User: What surface does this nanobody cover on its target, a Trm112 family protein from the TACK group?

Target: MKYRDLDVLVCPDCKNFPLKVWVIEKERGAGKTFAGRCEKYCAFYGLSNNLAEIDISTCEECQTYEINVGLLLCEECKRWYPILEGIPILFKAVQRNIKVEREFLRKYGDKLPKEVKVEE

Starting nanobody: QVQLVESGGGLVQAGGSLRLSCAASGRTSRIDTVGWFRQAPGKEREFVAAINWSSGSTYYADSVKGRFTISRDNAKNTVYLQMNSLKPEDTAVYYCAARNAWDPTDDPIPYLYWGQGTQVTVSS

In silico complex, binder last:
Amino acid sequence: MKYRDLDVLVCPDCKNFPLKVWVIEKERGAGKTFAGRCEKYCAFYGLSNNLAEIDISTCEECQTYEINVGLLLCEECKRWYPILEGIPILFKAVQRNIKVEREFLRKYGDKLPKEVKVEE
Amino acid sequence: QVQLVESGGGLVQAGGSLRLSCAASGRTSRIDTVGWFRQAPGKEREFVAAINWSSGSTYYADSVKGRFTISRDNAKNTVYLQMNSLKPEDTAVYYCAARNAWDPTDDPIPYLYWGQGTQVTVSS
């Protein structure tokens, strides 16, 4: 998952944009890809405006990262979604696998903000 | 835009204590993380500590864990770094930094806002 993916992701439950990211593991990929500036939300800086003022070389560097493990949060409905093996697990509440979420918290919970350590 | 102003640096003997302050002003409602970095002469800037603004969750570099404490006062828009058991190797310019993302990082590049720095000198 790239930081730029946050420019298009919405909460699967309430459709709120943007989702906030908490990165646990990231690495530089060998990927070349430069897809240009973010249009609505820069997750790297956490900015929703003045994106044209960001130095383009920062966007080039940002797009070299791959987020492997982390968490997405919807600030509107307070639901969170794990990122595992570079994949955001964006299931609606009725489709959630509680075992997967509990295992995620068991494995990574001490690296997460304290407000997330407790599931429903 | 956000402005950060550090204060509280100075000269102290080894084993002593200092408390640094970082006052934030401007559009601070978007700040999620405040961190401290330091840079000694001839060295790269290194991560010291960070605090999540809303939750108060704290993160420390291994070299300062147990000796330094980061805290916040939201009413004053201020973050503090309490430095105890200071060593000569803690001598550096200390920088306050802020980002609008809630996760901490030891990489200085995602920190959008920086103070001008305050000198801490620890004499033996």

Model: Mainly through CDR3, it covers a strand around target W22 and a loop from target F44 to L47. Every structure and binding effect here is a computed judgment, not a measurement. Numbering is sequential along each chain, and residues are the binder's unless marked as the target's. Each step mutates the template, the best design so far.

User: D103 in CDR3 rests against target W22 and hydrogen-bonds to the backbone of target V23. Does D103N hurt or help?

Model: It hurts predicted binding badly, leaving no reliable bound structure. Asparagine is similar in size, so the hydrogen bond may need a charged acceptor.

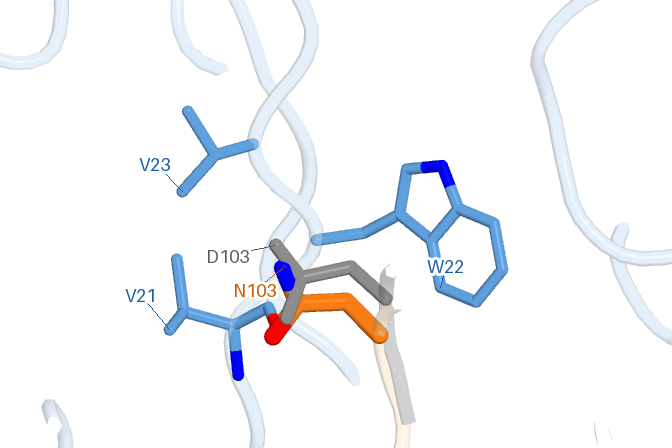
D103N beside target V21, W22 and V23, with the old side chain gray, the new one orange and target residues blue. Only one of the repeated predictions is pictured each time, with dashes for its possible hydrogen bonds; the text counts only contacts that most of the models share.

User: N52 in CDR2 has no steady contact, while N100 in CDR3 touches target G46. Would N52W with N100Y lose grip?

Model: Yes, the modelled grip loosens sharply, and no clear placement emerges. Either bulky ring might crowd the interface.

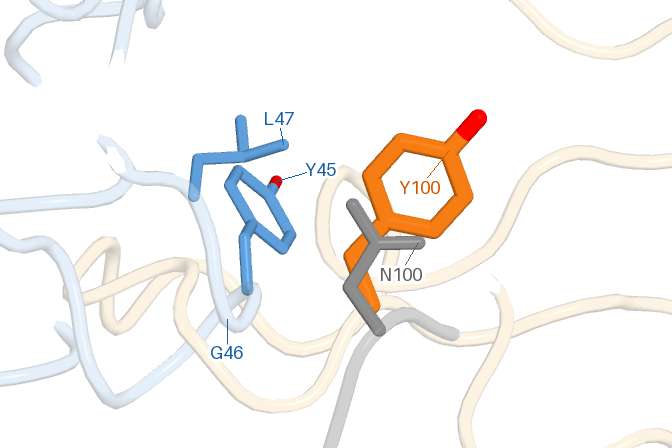
N100Y, overlaid on the template's pose, with target Y45, G46 and L47.

User: P110 in CDR3 lies against target F44. How does P110L compare with the template?

Model: It is predicted to outperform it, and becomes the new template. Leucine keeps target F44 and also reaches target Y3, probably burying more aromatic surface.

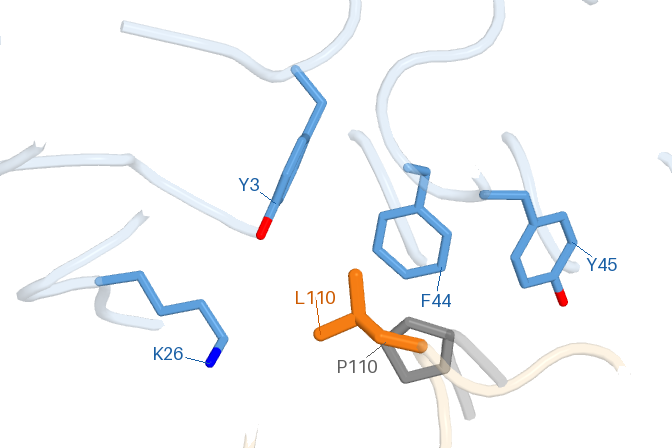
P110L with target Y3, K26, F44 and Y45.

User: T105 in CDR3 only grazes target K26. Does binding survive T105W intact?

Model: No, predicted binding weakens greatly, with no dependable pose. Tryptophan may be too large here, or may reshape the loop.

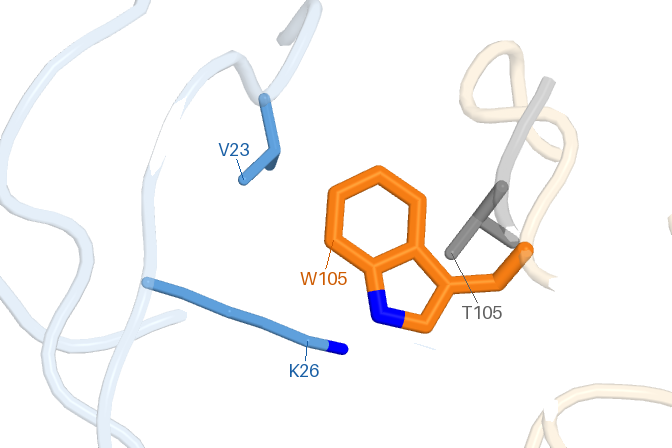
T105W with target V23 and K26.

User: L112 in CDR3 sits against target Y45 and L47. Say whether L112F hurts or helps.

Model: It hurts computed binding severely. Phenylalanine touches the same residues, so the contacts do not explain the drop.

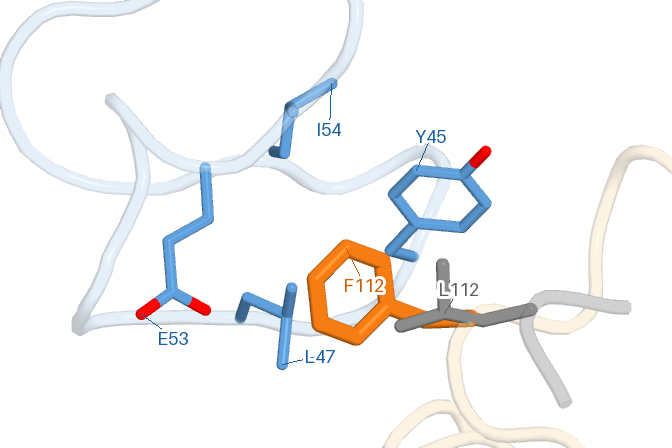
L112F with target Y45, L47, E53 and I54.

User: D32 in CDR1 forms a salt bridge with target K20, and L110 touches target Y3 and F44. Would D32K with L110P loosen the grip?

Model: Yes, the expected grip is far looser, and the pose is uncertain. Lysine could repel target K20, and proline undoes an earlier gain, but their shares are unclear.

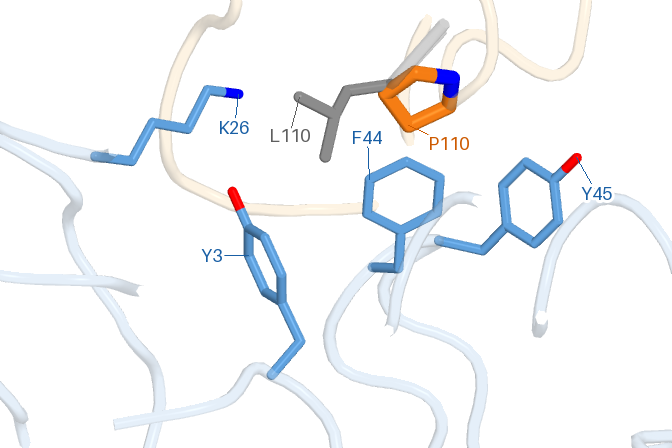
L110P with target Y3, K26, F44 and Y45.

User: Y59 in CDR2 leans on target W22. N100 now touches target G46 and L47, with a backbone-to-backbone hydrogen bond to target Y45. Evaluate Y59W with N100P.

Model: The pair is predicted to beat the template, and both mutations carry forward. W59 stays on target W22, and P100 lies along target Y45, G46 and L47. Elsewhere, R30 gains a salt bridge to target E53, while L112 leaves target L47. A broader ring or a stiffer loop could be responsible, but neither is isolated.

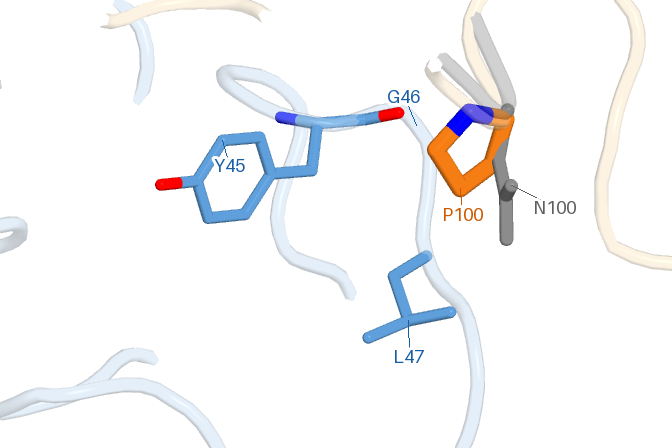
N100P with target Y45, G46 and L47.

User: P104 in CDR3 also contacts target W22. Does binding hold up under P104F?

Model: No, it falls steeply in the prediction, and no convincing complex forms. Proline probably shapes the loop while fitting compactly against the target's tryptophan.

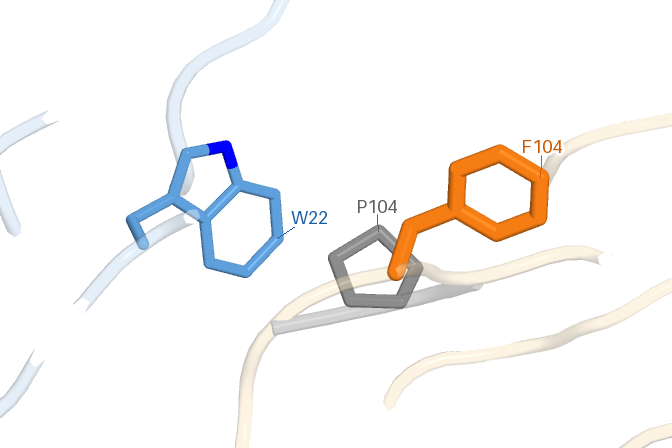
P104F with target W22.

User: In CDR3, W102 nestles among target K20, V21, W22, L71, L73 and P113, hydrogen-bonding to the target V21 backbone. D107 hydrogen-bonds to target Y65. Does W102Q with D107W help or hurt?

Model: It hurts predicted binding heavily, leaving the placement unresolved. Losing the large ring at 102 is a plausible cause, though bulk at 107 may contribute.

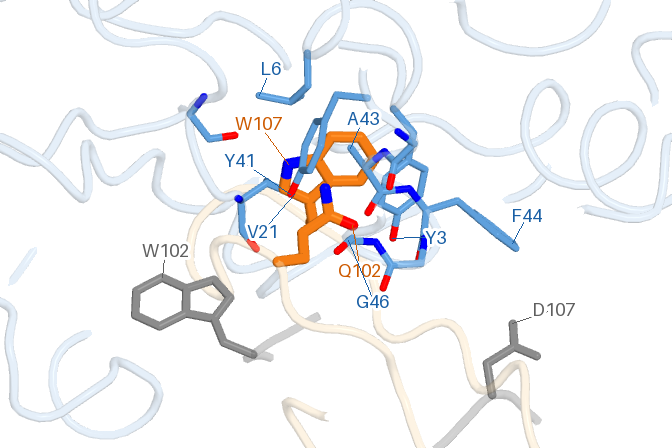
W102Q and D107W, overlaid on the template's pose, with target residues including Y3, V21, F44 and Y45.

User: Y111 in CDR3 just brushes target Y45. Would Y111N lose grip?

Model: Yes, the computed grip slackens greatly, with no trustworthy pose. So light a contact hardly explains this; perhaps the tyrosine supports CDR3's own fold.

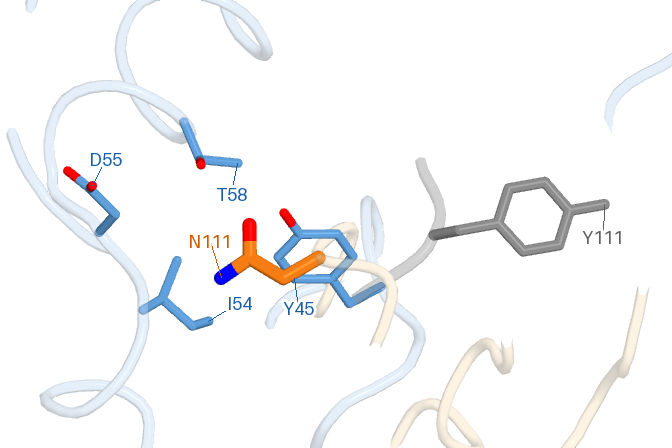
Y111N, overlaid on the template's pose, with target Y45, I54, D55 and T58.

User: W102 still occupies its site around target V21, W22 and L73. How does W102N alone compare?

Model: It is predicted to underperform the template. Asparagine only skims target W22, and W59 loses its contact there too. A small polar side chain probably cannot replace the ring's broad packing.

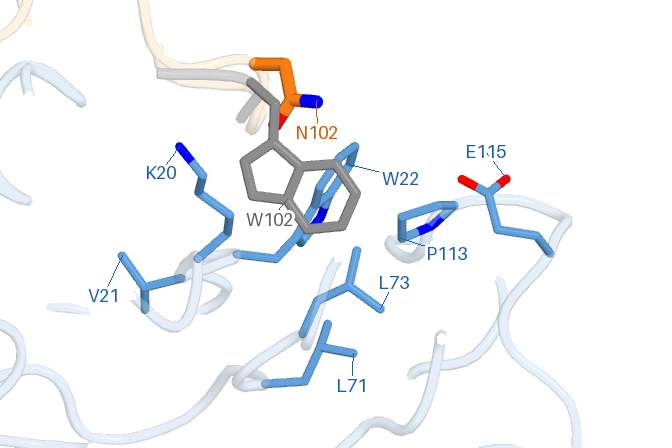
W102N with target K20, V21, W22, L71, L73, P113 and E115.

User: R30 in CDR1 touches target L47 and pairs with target E53, while T105 grazes target K26. Does binding survive R30L with T105S?

Model: Yes, predicted binding is about the same, and the template stays. Neither new residue makes a steady contact, suggesting that this salt bridge adds little, perhaps because water competes for it.

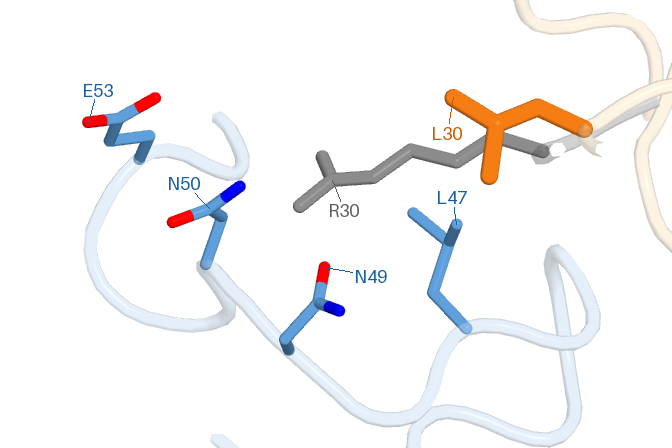
R30L with target L47, N49, N50 and E53.

User: R99 in CDR3 hydrogen-bonds to the backbone of target F44. Does R99F hurt or help?

Model: It hurts modelled binding greatly, and the nanobody has no settled position. Phenylalanine's side chain cannot donate that hydrogen bond, a likely reason.

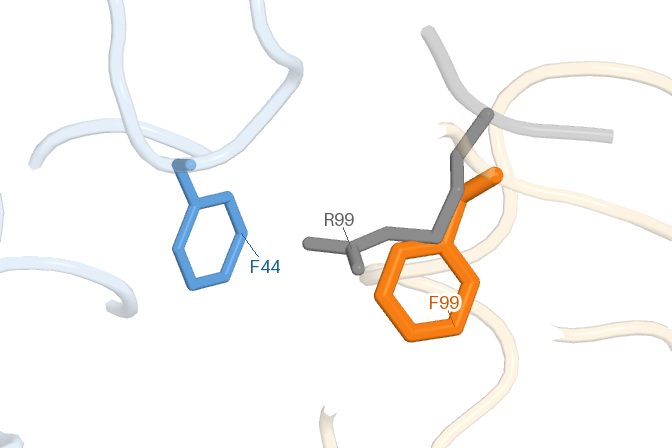
R99F with target F44.

User: A101 in CDR3 hydrogen-bonds backbone to backbone with target Y45, which Y111 lightly touches. Would A101V with Y111K lose grip?

Model: Yes, the predicted grip is much weaker, without a reliable pose. Valine might crowd the backbone pairing, but replacing Y111 is already costly with asparagine, so A101V may not be to blame.

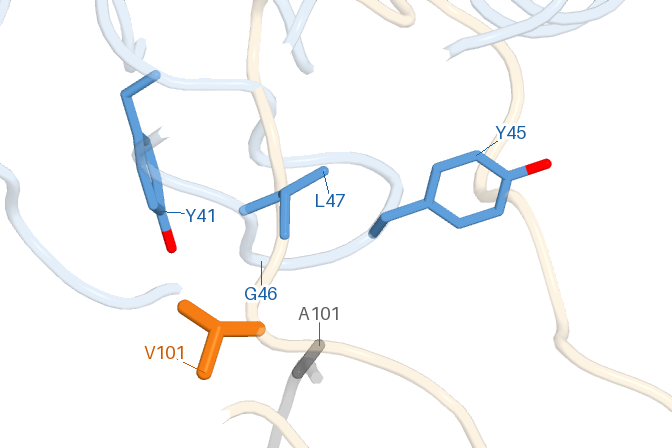
A101V, overlaid on the template's pose, with target Y41, Y45, G46 and L47.

User: P100 lies along target Y45, G46 and L47, and T105 skims target K26. Evaluate P100R with T105E.

Model: It is predicted to fall far below the template, with no clear bound arrangement. Arginine may fit this stretch poorly, or glutamate may disturb the loop; the effects cannot be separated.

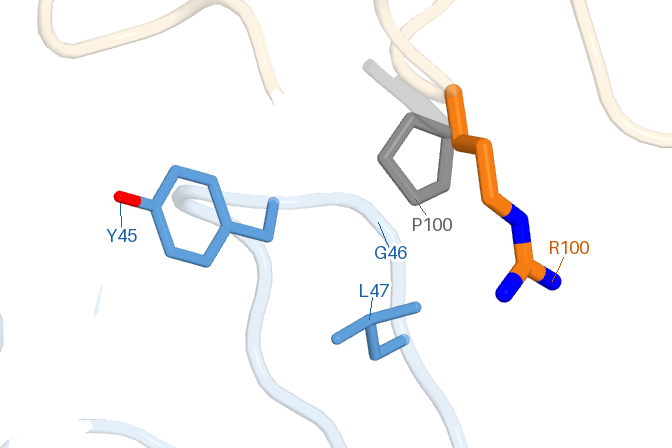
P100R with target Y45, G46 and L47.

User: I109 in CDR3 rests on target E61, in a helix. Does binding survive I109P intact?

Model: Yes, and it is predicted to improve, making this the template. Proline keeps target E61. T105 gains a hydrogen bond and D106 a salt bridge to target K26, and D107 settles against target Y65. Meanwhile, P100 loses target G46 and W102 loses target L71. Proline probably favors a loop shape that brings the polar residues toward target K26.

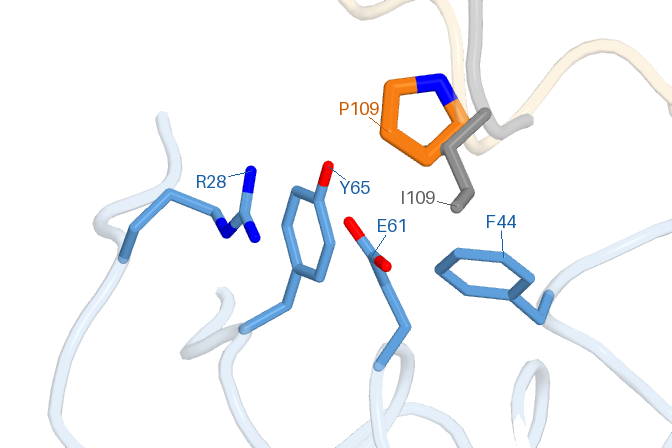
I109P with target R28, F44, E61 and Y65.

User: Which design is best overall?

Model: The one carrying Y59W, N100P, I109P and P110L. It is predicted to bind far better than the start, with a confidently modelled interface.

Its sequence: QVQLVESGGGLVQAGGSLRLSCAASGRTSRIDTVGWFRQAPGKEREFVAAINWSSGSTWYADSVKGRFTISRDNAKNTVYLQMNSLKPEDTAVYYCAARPAWDPTDDPPLYLYWGQGTQVTVSS

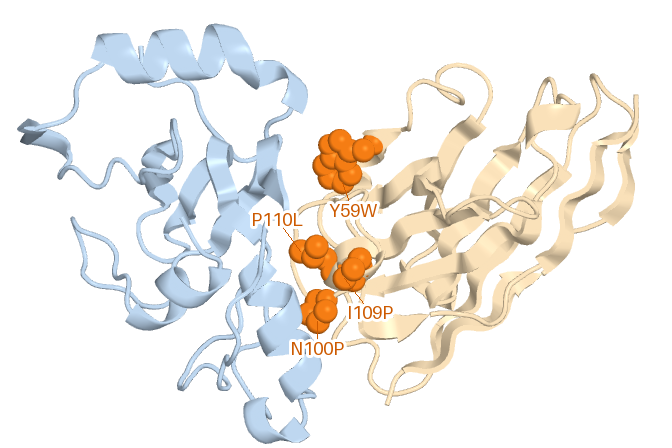
The whole final complex, with the target pale blue, the binder pale orange and side chains that differ from the start as orange spheres.

User: What does this target want from a binder?

Model: Along the target's strand, the predictions favor a large aromatic at 102, aspartate at 103 for the target V23 backbone, and compact proline at 104, with W59 joining them around target W22. Along the target's loop, they favor a hydrogen-bond donor like R99 and leucines at 110 and 112 against target aromatics, while A101 pairs with the target backbone. Proline suits 109, apparently helping T105, D106 and D107 engage target K26. It also fits at 100, although that gain is seen only together with Y59W.

The predictions disfavor phenylalanine at 99, 104 or 112, tryptophan at 105, neutralizing D103, and polar replacements for W102 or Y111. The R30 salt bridge appears dispensable, whereas Y111 appears to matter despite scarcely touching the target.